Side-chain swaps in a minibinder against the Rhs protein

The target is the type IV secretion protein Rhs from Pseudomonadota.

Target sequence: MLHPDPIGLAGGLNLYQYAPNPLGWVDPFGLSSCTLGRNMGARTGDGMANHHLIPEELMKDRNFKSIFERLKKIGWDGDGASNGTFLPGSKDLASTMGIPGHWSNHNQYTGEIRNKLSQLASQANRLSDTQLALGVKEIQDWARKRLANNLFRVDPNTGRLL

Starting binder sequence: QSMNEILGEMREKLTKAKTVAEGIAIRDEAKRKVKAKGGKTDPRLIYVDRSFEQLVAMLKEAKRQ

Computed backbone of the complex, before any changes:
Amino acid sequence: MLHPDPIGLAGGLNLYQYAPNPLGWVDPFGLSSCTLGRNMGARTGDGMANHHLIPEELMKDRNFKSIFERLKKIGWDGDGASNGTFLPGSKDLASTMGIPGHWSNHNQYTGEIRNKLSQLASQANRLSDTQLALGVKEIQDWARKRLANNLFRVDPNTGRLL
Amino acid sequence: QSMNEILGEMREKLTKAKTVAEGIAIRDEAKRKVKAKGGKTDPRLIYVDRSFEQLVAMLKEAKRQ
């Protein structure tokens, strides 16, 4: 149908000015983390961390291999902006912003996402690939909302997502 | 209205936004409220801008499909 033009021409973006500079980029330790940041438009030095809504651990988990293989076939990207959000990267920012911080492991958070994925996985054989992607989107939206409302457990001394 | 309510309202509206223009309106309203309550240098203004930029990134991702 008709698609709104969301300021495409008015954006003023010169794509040739944003071509990657491979000589200025070196990441020997984590290309996936850097990829998520680029896809979300992360800025250096603002104190925010890049958070995978579906953690990488679960995307690599044998129990969910079939799900993510099916999603990859239809273009789903675990490092895409749809799987990311910004969280404070330090204790002070987490306290100031009033939302959970991200600077270490978050095993309890991962456990809650694992539970949602397990429920989805139990239904996956009855879902089309598009319906499966919508199921993952519902988990991502649920997680964003719970992060925003401080409904996940945090360290009471630091505010770090547990 | 508390700061947490301002940010929560912004996030809820951004979840429903379908266009950059809607996102701009939501961002600007949230920035106005944050500035009124916490001042022009409040660090939550960074979070508001990043939340808007996240919407833009997601809209661009959706157009590639």

All structures here, and all verdicts on whether a swap helps, harms or preserves binding, are computed rather than measured.

1. Arg50, on the binder's third helix, forms a salt bridge with target Asp46, hydrogen-bonds to the Gly41 backbone, and rests against Ala42, Arg43, Met48 and Phe86. How would Arg50Ile change the interaction with the target? Result: It is predicted to weaken it, so the starting sequence remains the working design. No reliable bound arrangement emerges for this mutant. A short, uncharged isoleucine presumably cannot replace arginine's polar links.

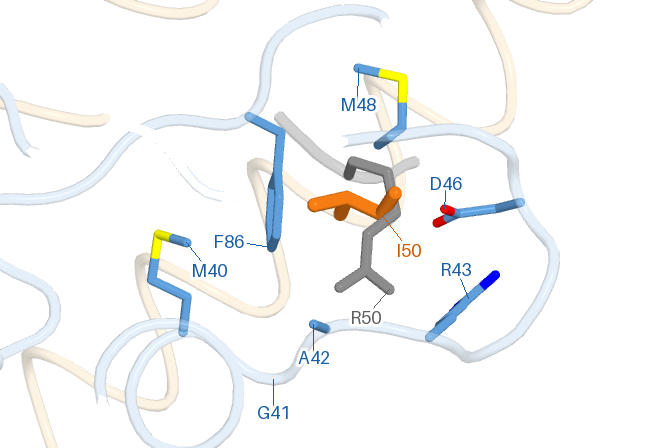
Arg50Ile, with the old side chain in gray, the new one in orange, and target residues including Arg43, Asp46 and Phe86 in blue. Dashes in these pictures mark polar contacts in a single prediction; a bond that most other predictions lack is treated as absent in the text.

2. Binder Lys63, late in the third helix, has no lasting contact with the target. Is the Lys63Ile mutant worse at binding than the working design? Result: No, they are predicted to be comparable. Isoleucine finds no partner either. Binder Arg44 stops leaning on target Thr96, at no evident cost.

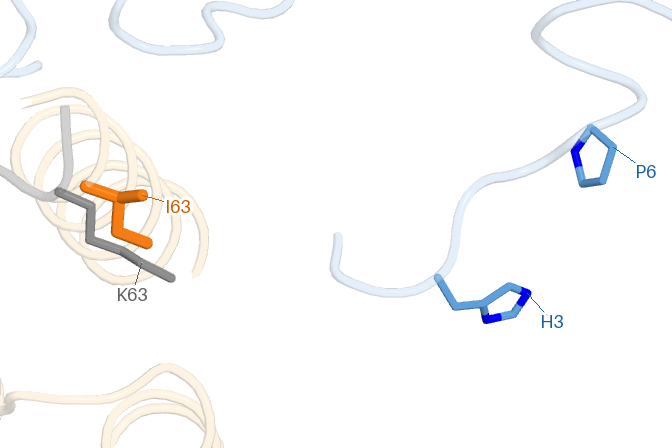
Lys63Ile, shown with target His3 and Pro6.

3. Lys63Val replaces the same unengaged lysine with a smaller branched residue. Can you predict the direction in which it shifts affinity? Result: Neither direction; predicted affinity is about unchanged. Valine also stays unengaged, suggesting that this position contributes little to the interface.

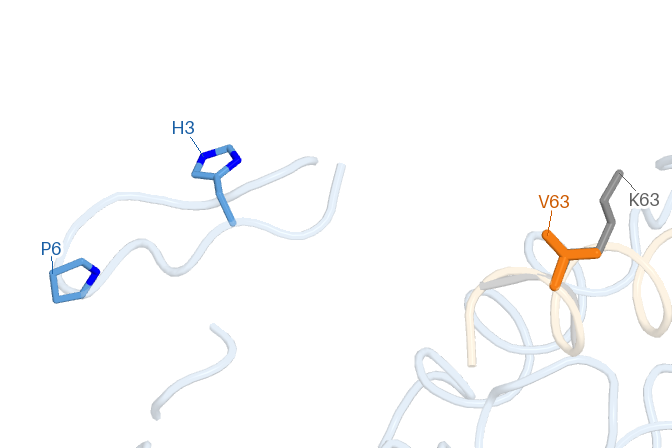
Lys63Val, shown with target His3 and Pro6.

4. Glu12, on the binder's first helix, makes no consistent contact with the target. How does the Glu12Ala mutant fare compared with the working design? Result: It fares about equally in the prediction. Alanine makes no consistent contact either, so trimming the side chain probably removes nothing the interface uses.

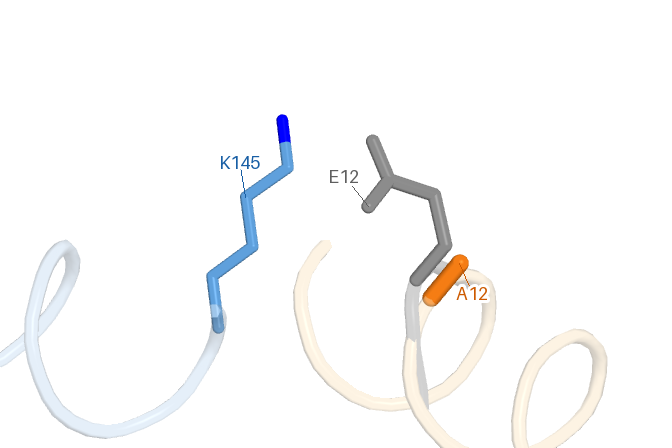
Glu12Ala, shown with target Lys145.

5. Glu12Gln keeps the length of that free glutamate but removes its charge. Which direction does affinity move? Result: Nowhere; the computed affinity stays put. Glutamine gains no regular partner, and together with alanine it suggests that neither charge nor length matters much here.

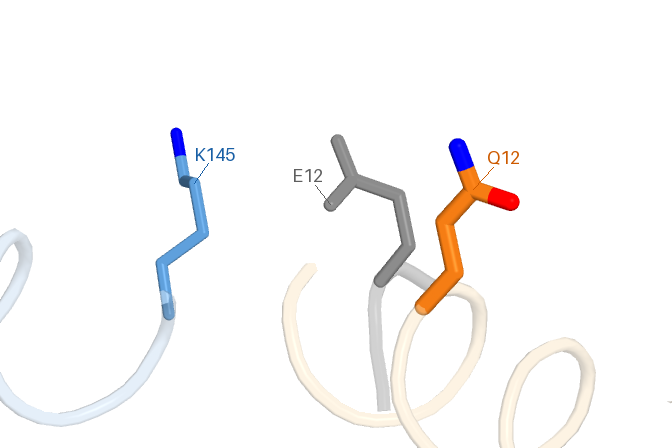
Glu12Gln, shown with target Lys145.

6. Binder Glu61, on the third helix, nestles against a target loop at Gly80 and Ser82, hydrogen-bonding to the backbone of Ala81 and Ser82 and to the Ser82 side chain. How would Glu61Tyr change the interaction? Result: It is expected to weaken it. The mutant cannot be placed on the target with confidence. A carboxylate suits a loop's exposed backbone amides, and a bulky ring probably cannot reproduce that fit.

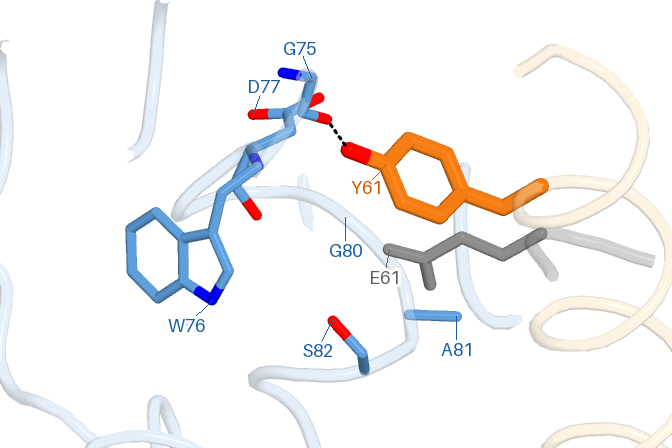
Glu61Tyr, with target residues including Asp77, Gly80, Ala81 and Ser82.

7. Gln54, midway along the binder's third helix, hydrogen-bonds to the backbone of target Gly84. Is the Gln54Asn mutant worse at binding than the working design? Result: No, it is predicted to be far better, and it becomes the working design. Asparagine bonds to the backbone of target Ala81 instead. The binder's first helix also engages: Leu7 meets target Ile99, Thr15 meets target Asp141, and Arg11 approaches target Arg144. Binder Arg44 and Ile46 lose their packing against target Thr96 and Asp46, respectively. The shorter amide may let the binder settle where both helices reach the surface.

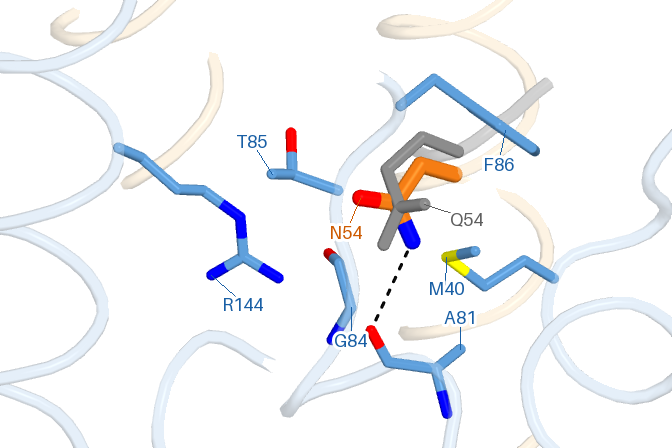
Gln54Asn, with target residues including Met40, Ala81, Gly84 and Arg144.

8. Binder Arg44, early in the third helix, now lies against target Met97 and hydrogen-bonds to the backbone of Thr96 and Met97. Can you predict the direction in which Arg44Leu shifts affinity? Result: Downward; predicted affinity drops. Leucine still touches Met97 but loses the hydrogen bonds, and binder Leu7 parts from target Ile99. The carbonyls at the end of this target helix seem to need a donor, which leucine's side chain lacks.

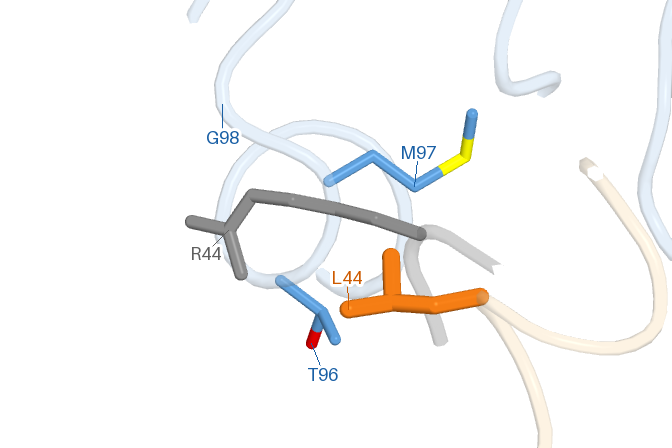
Arg44Leu, shown with target Thr96, Met97 and Gly98.

9. Thr15, on the binder's first helix, sits against Asp141 in a target helix. How does the Thr15Asn mutant fare compared with the working design? Result: It fares far better in the prediction and is carried forward. Asn15 keeps that contact, hydrogen-bonds to the Asp141 backbone, and bonds through its own backbone to target Lys137. Binder Arg11 and Glu12 now reach target Lys145, and binder Tyr47 reaches target Ala148. The added bonds plausibly fasten the first helix along the target's helix.

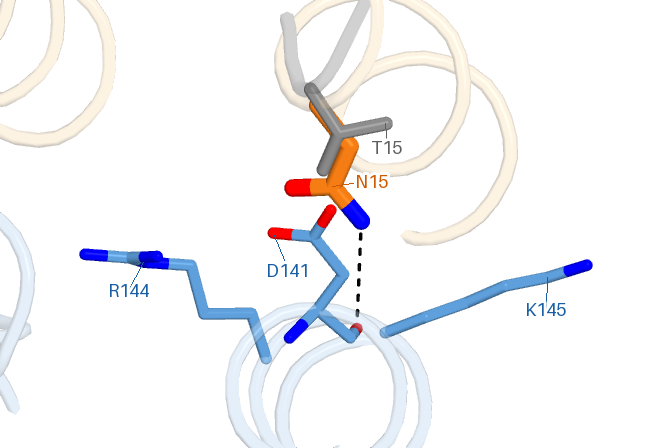
Thr15Asn, shown with target Asp141, Arg144 and Lys145.

10. Pro43, at the start of the binder's third helix, rests on target Thr96. Which direction does affinity move with Pro43His? Result: Sharply downward, by the computation. Histidine keeps Thr96 and adds target Leu93, so the contacts do not explain the loss. Proline's rigid ring may help shape the start of the helix.

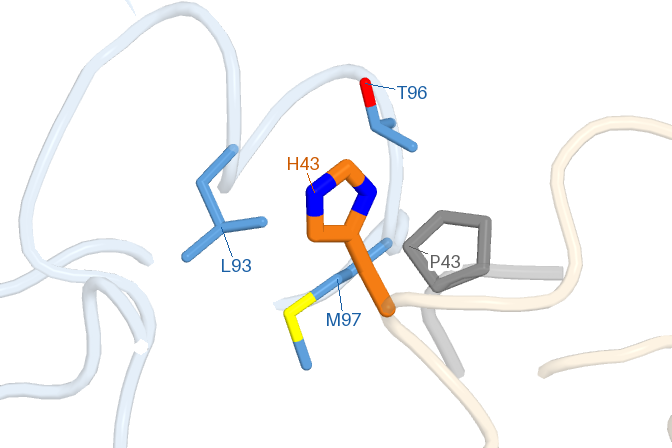
Pro43His, shown with target Leu93, Thr96 and Met97.

11. Binder Leu7, on the first helix, makes a hydrophobic contact with target Ile99. How would Leu7Asp change the interaction? Result: It is predicted to weaken it greatly. Aspartate touches target Ala148 instead, while binder Tyr47 loses Ala148 and binder Asn15 loses its bond to target Lys137. Stripping water from a charge in this nonpolar patch is likely costly.

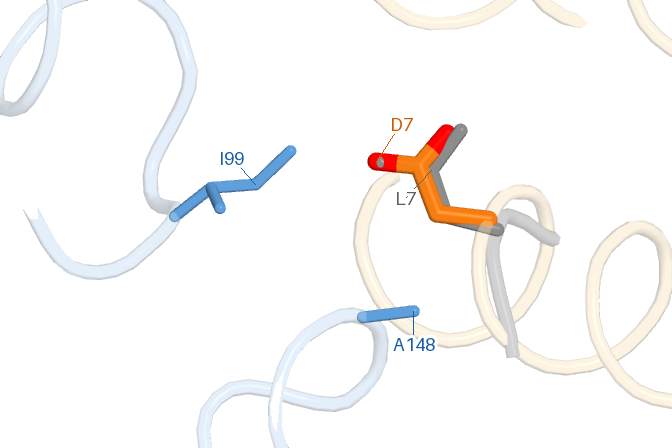
Leu7Asp, shown with target Ile99 and Ala148.

12. Glu5, on the binder's first helix, only grazes target Asn149. Is the Glu5Tyr mutant worse at binding than the working design? Result: No, their modelled binding is comparable. Tyrosine brushes Asn149 just as lightly, so this rim position probably has room for quite different side chains.

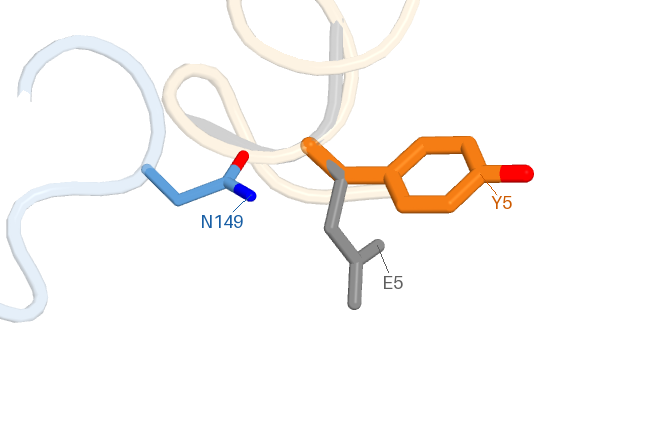
Glu5Tyr, shown with target Asn149.

13. In the working design, binder Arg50 retains its salt bridge to target Asp46 and lies against Phe86 and the similarly charged Arg43. Can you predict the direction in which Arg50Tyr shifts affinity? Result: Downward; predicted affinity drops steeply. Tyrosine touches target Arg43, Asp46, Met48 and Phe86, and hydrogen-bonds to Asp46 and the Arg43 backbone. Like isoleucine, however, it offers no salt bridge, which suggests that charge pairing matters more here than extra packing.

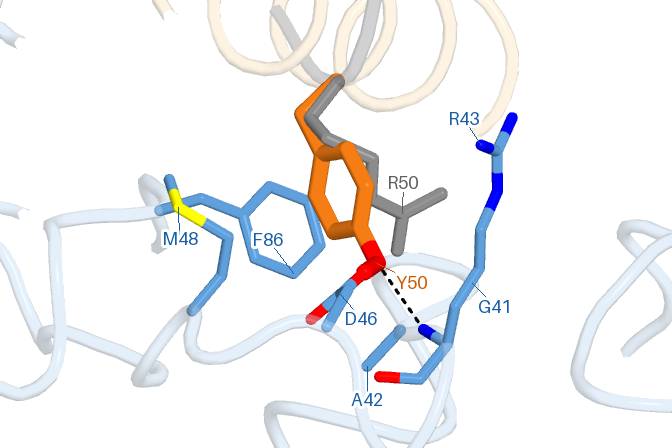
Arg50Tyr, with target residues including Arg43, Asp46, Met48 and Phe86.

14. Binder Tyr47, on the third helix, spans target Met97, Ile99 and Ala148. How does the Tyr47His mutant fare compared with the working design? Result: It is predicted to fare far worse. Histidine holds only Met97, and binder Asn4 loses its links to target Gly98, Ala148 and Asn149. The smaller, more polar ring appears unable to cover this hydrophobic patch.

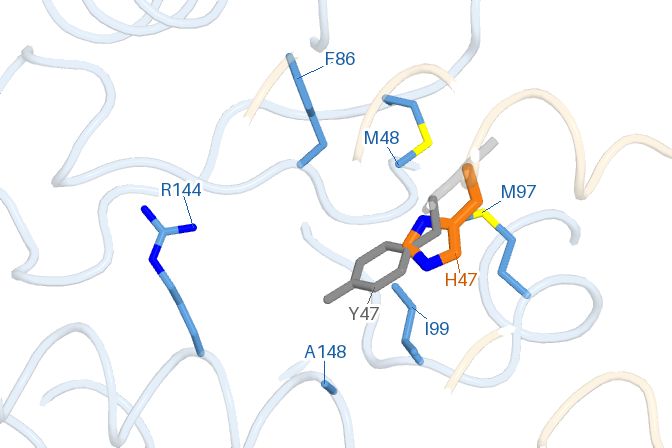
Tyr47His, with target residues including Met97, Ile99 and Ala148.

15. Ala57, on the binder's third helix, tucks its methyl group against target Met40. Which direction does affinity move with Ala57Gly? Result: Downward, by a large predicted margin. Glycine merely skims target Asn39 and Ala81. Binder Asn54 picks up Met40, but binder Asn4 loses its hold on the target. Removing the methyl probably sacrifices a snug fit, and glycine may also loosen the helix.

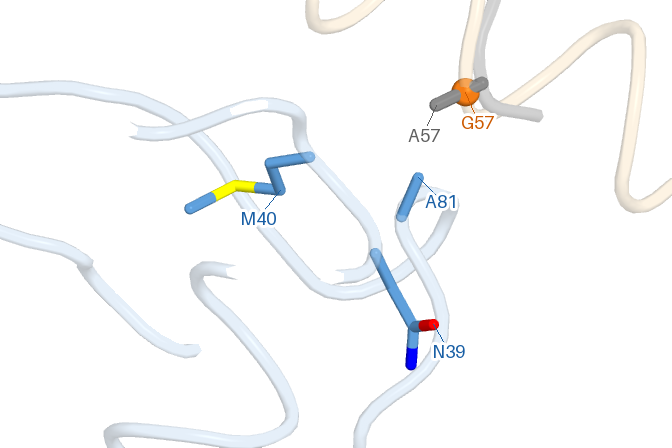
Ala57Gly, shown with target Asn39, Met40 and Ala81.

16. Ala57Asp puts a larger, charged side chain where the same methyl meets target Met40. How would it change the interaction? Result: It is expected to weaken it severely. Aspartate leaves Met40 and hardly reaches target Ala81, while binder Tyr47 separates from target Met97. Taken with glycine, this suggests a site suited to a small nonpolar side chain.

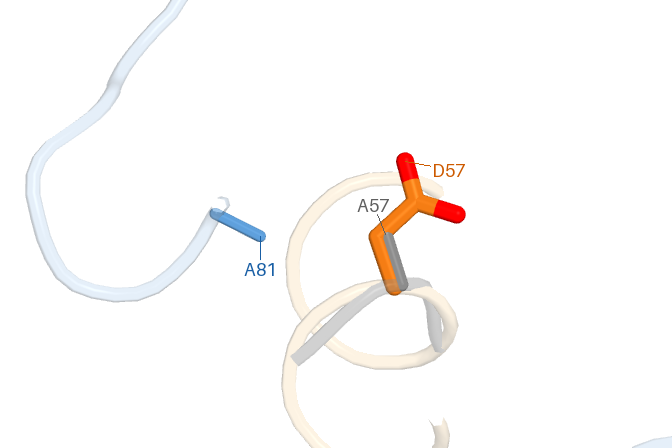
Ala57Asp, with the old binder laid onto the new pose beside target Ala81.

17. Binder Arg11, on the first helix, lies along target Arg144 and Lys145, its charge close to that of Arg144. Is the Arg11Ile mutant worse at binding than the working design? Result: No, it is predicted to be better, and it becomes the working design. Isoleucine keeps both neighbours and adds target Ala148, although binder Asn54 loses a hydrogen bond to Arg144. The swap likely relieves repulsion while covering the hydrocarbon stems of the target's basic side chains.

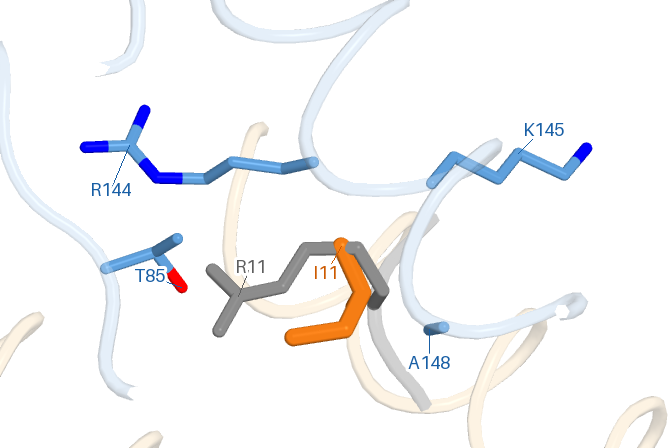
Arg11Ile, shown with target Thr85, Arg144, Lys145 and Ala148.

18. Met58, on the binder's third helix, contacts target Ala81, Ser82 and Arg144. Can you predict the direction in which Met58Asp shifts affinity? Result: Neither direction; predicted affinity is about unchanged, and methionine stays. Aspartate retains only Ser82, so methionine's wider packing may be dispensable, or offset by a new contact between binder Asn54 and target Met40.

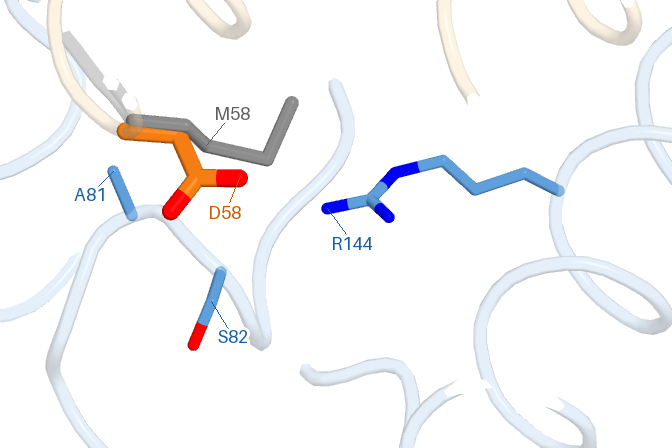
Met58Asp, shown with target Ala81, Ser82 and Arg144.

19. Binder Glu12 now rests against target Lys145 and forms a salt bridge with it. How does the Glu12Lys mutant fare compared with the working design? Result: It fares about equally in the prediction, and glutamate stays. Lysine still touches Lys145 despite their matching charges. Surrounding water may screen the pair, leaving the salt bridge worth little.

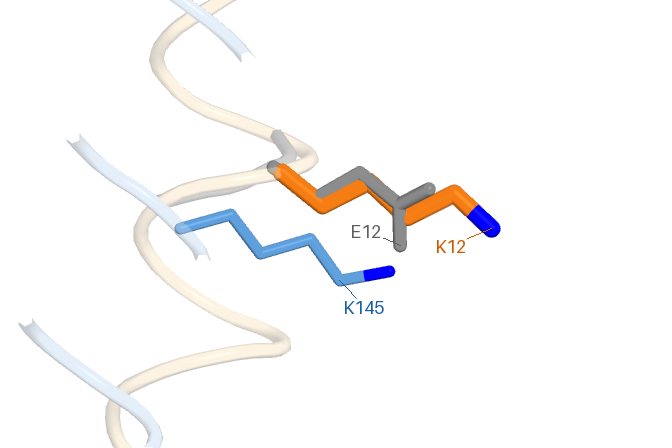
Glu12Lys, shown with target Lys145.

The best design overall carries Gln54Asn, Thr15Asn and Arg11Ile, and is predicted to bind far better than the start.

Final binder sequence: QSMNEILGEMIEKLNKAKTVAEGIAIRDEAKRKVKAKGGKTDPRLIYVDRSFENLVAMLKEAKRQ

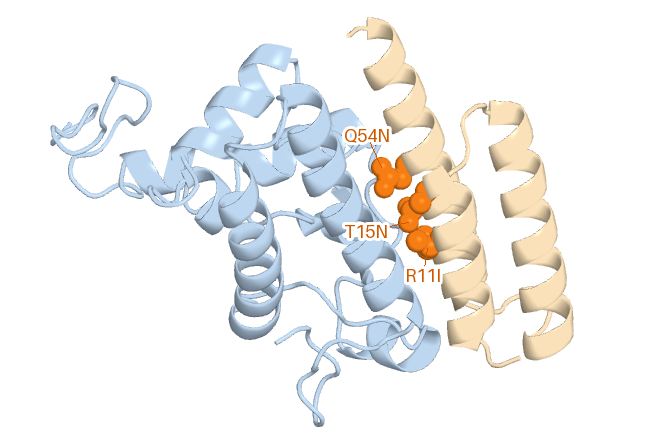
The final complex, with the target in pale blue, the binder in pale orange, and side chains that differ from the start as orange spheres.

The predictions favor a binder that engages this target with both its first and third helices. On the third, they favor polar side chains with well-matched partners: Arg44 for the target backbone at Met97, Arg50 for target Asp46, the short amide of Asn54 for the target backbone at Ala81, and Glu61 for the target loop at Ala81 and Ser82. Among these, they prefer proline at binder position 43, a broad tyrosine ring at 47, and a small alanine at 57 facing target Met40. On the first helix, they favor hydrophobic Leu7 against target Ile99, uncharged Ile11 beside target Arg144 and Lys145, and hydrogen-bonding Asn15 at target Asp141.

Binder positions 5, 12, 58 and 63 tolerate the swaps tried. The predictions argue against an acid at 7 or 57, a positive charge at 11, histidine at 43, shrinking 47 or 57, and trading the charged side chains at 44, 50 or 61 for nonpolar or aromatic ones.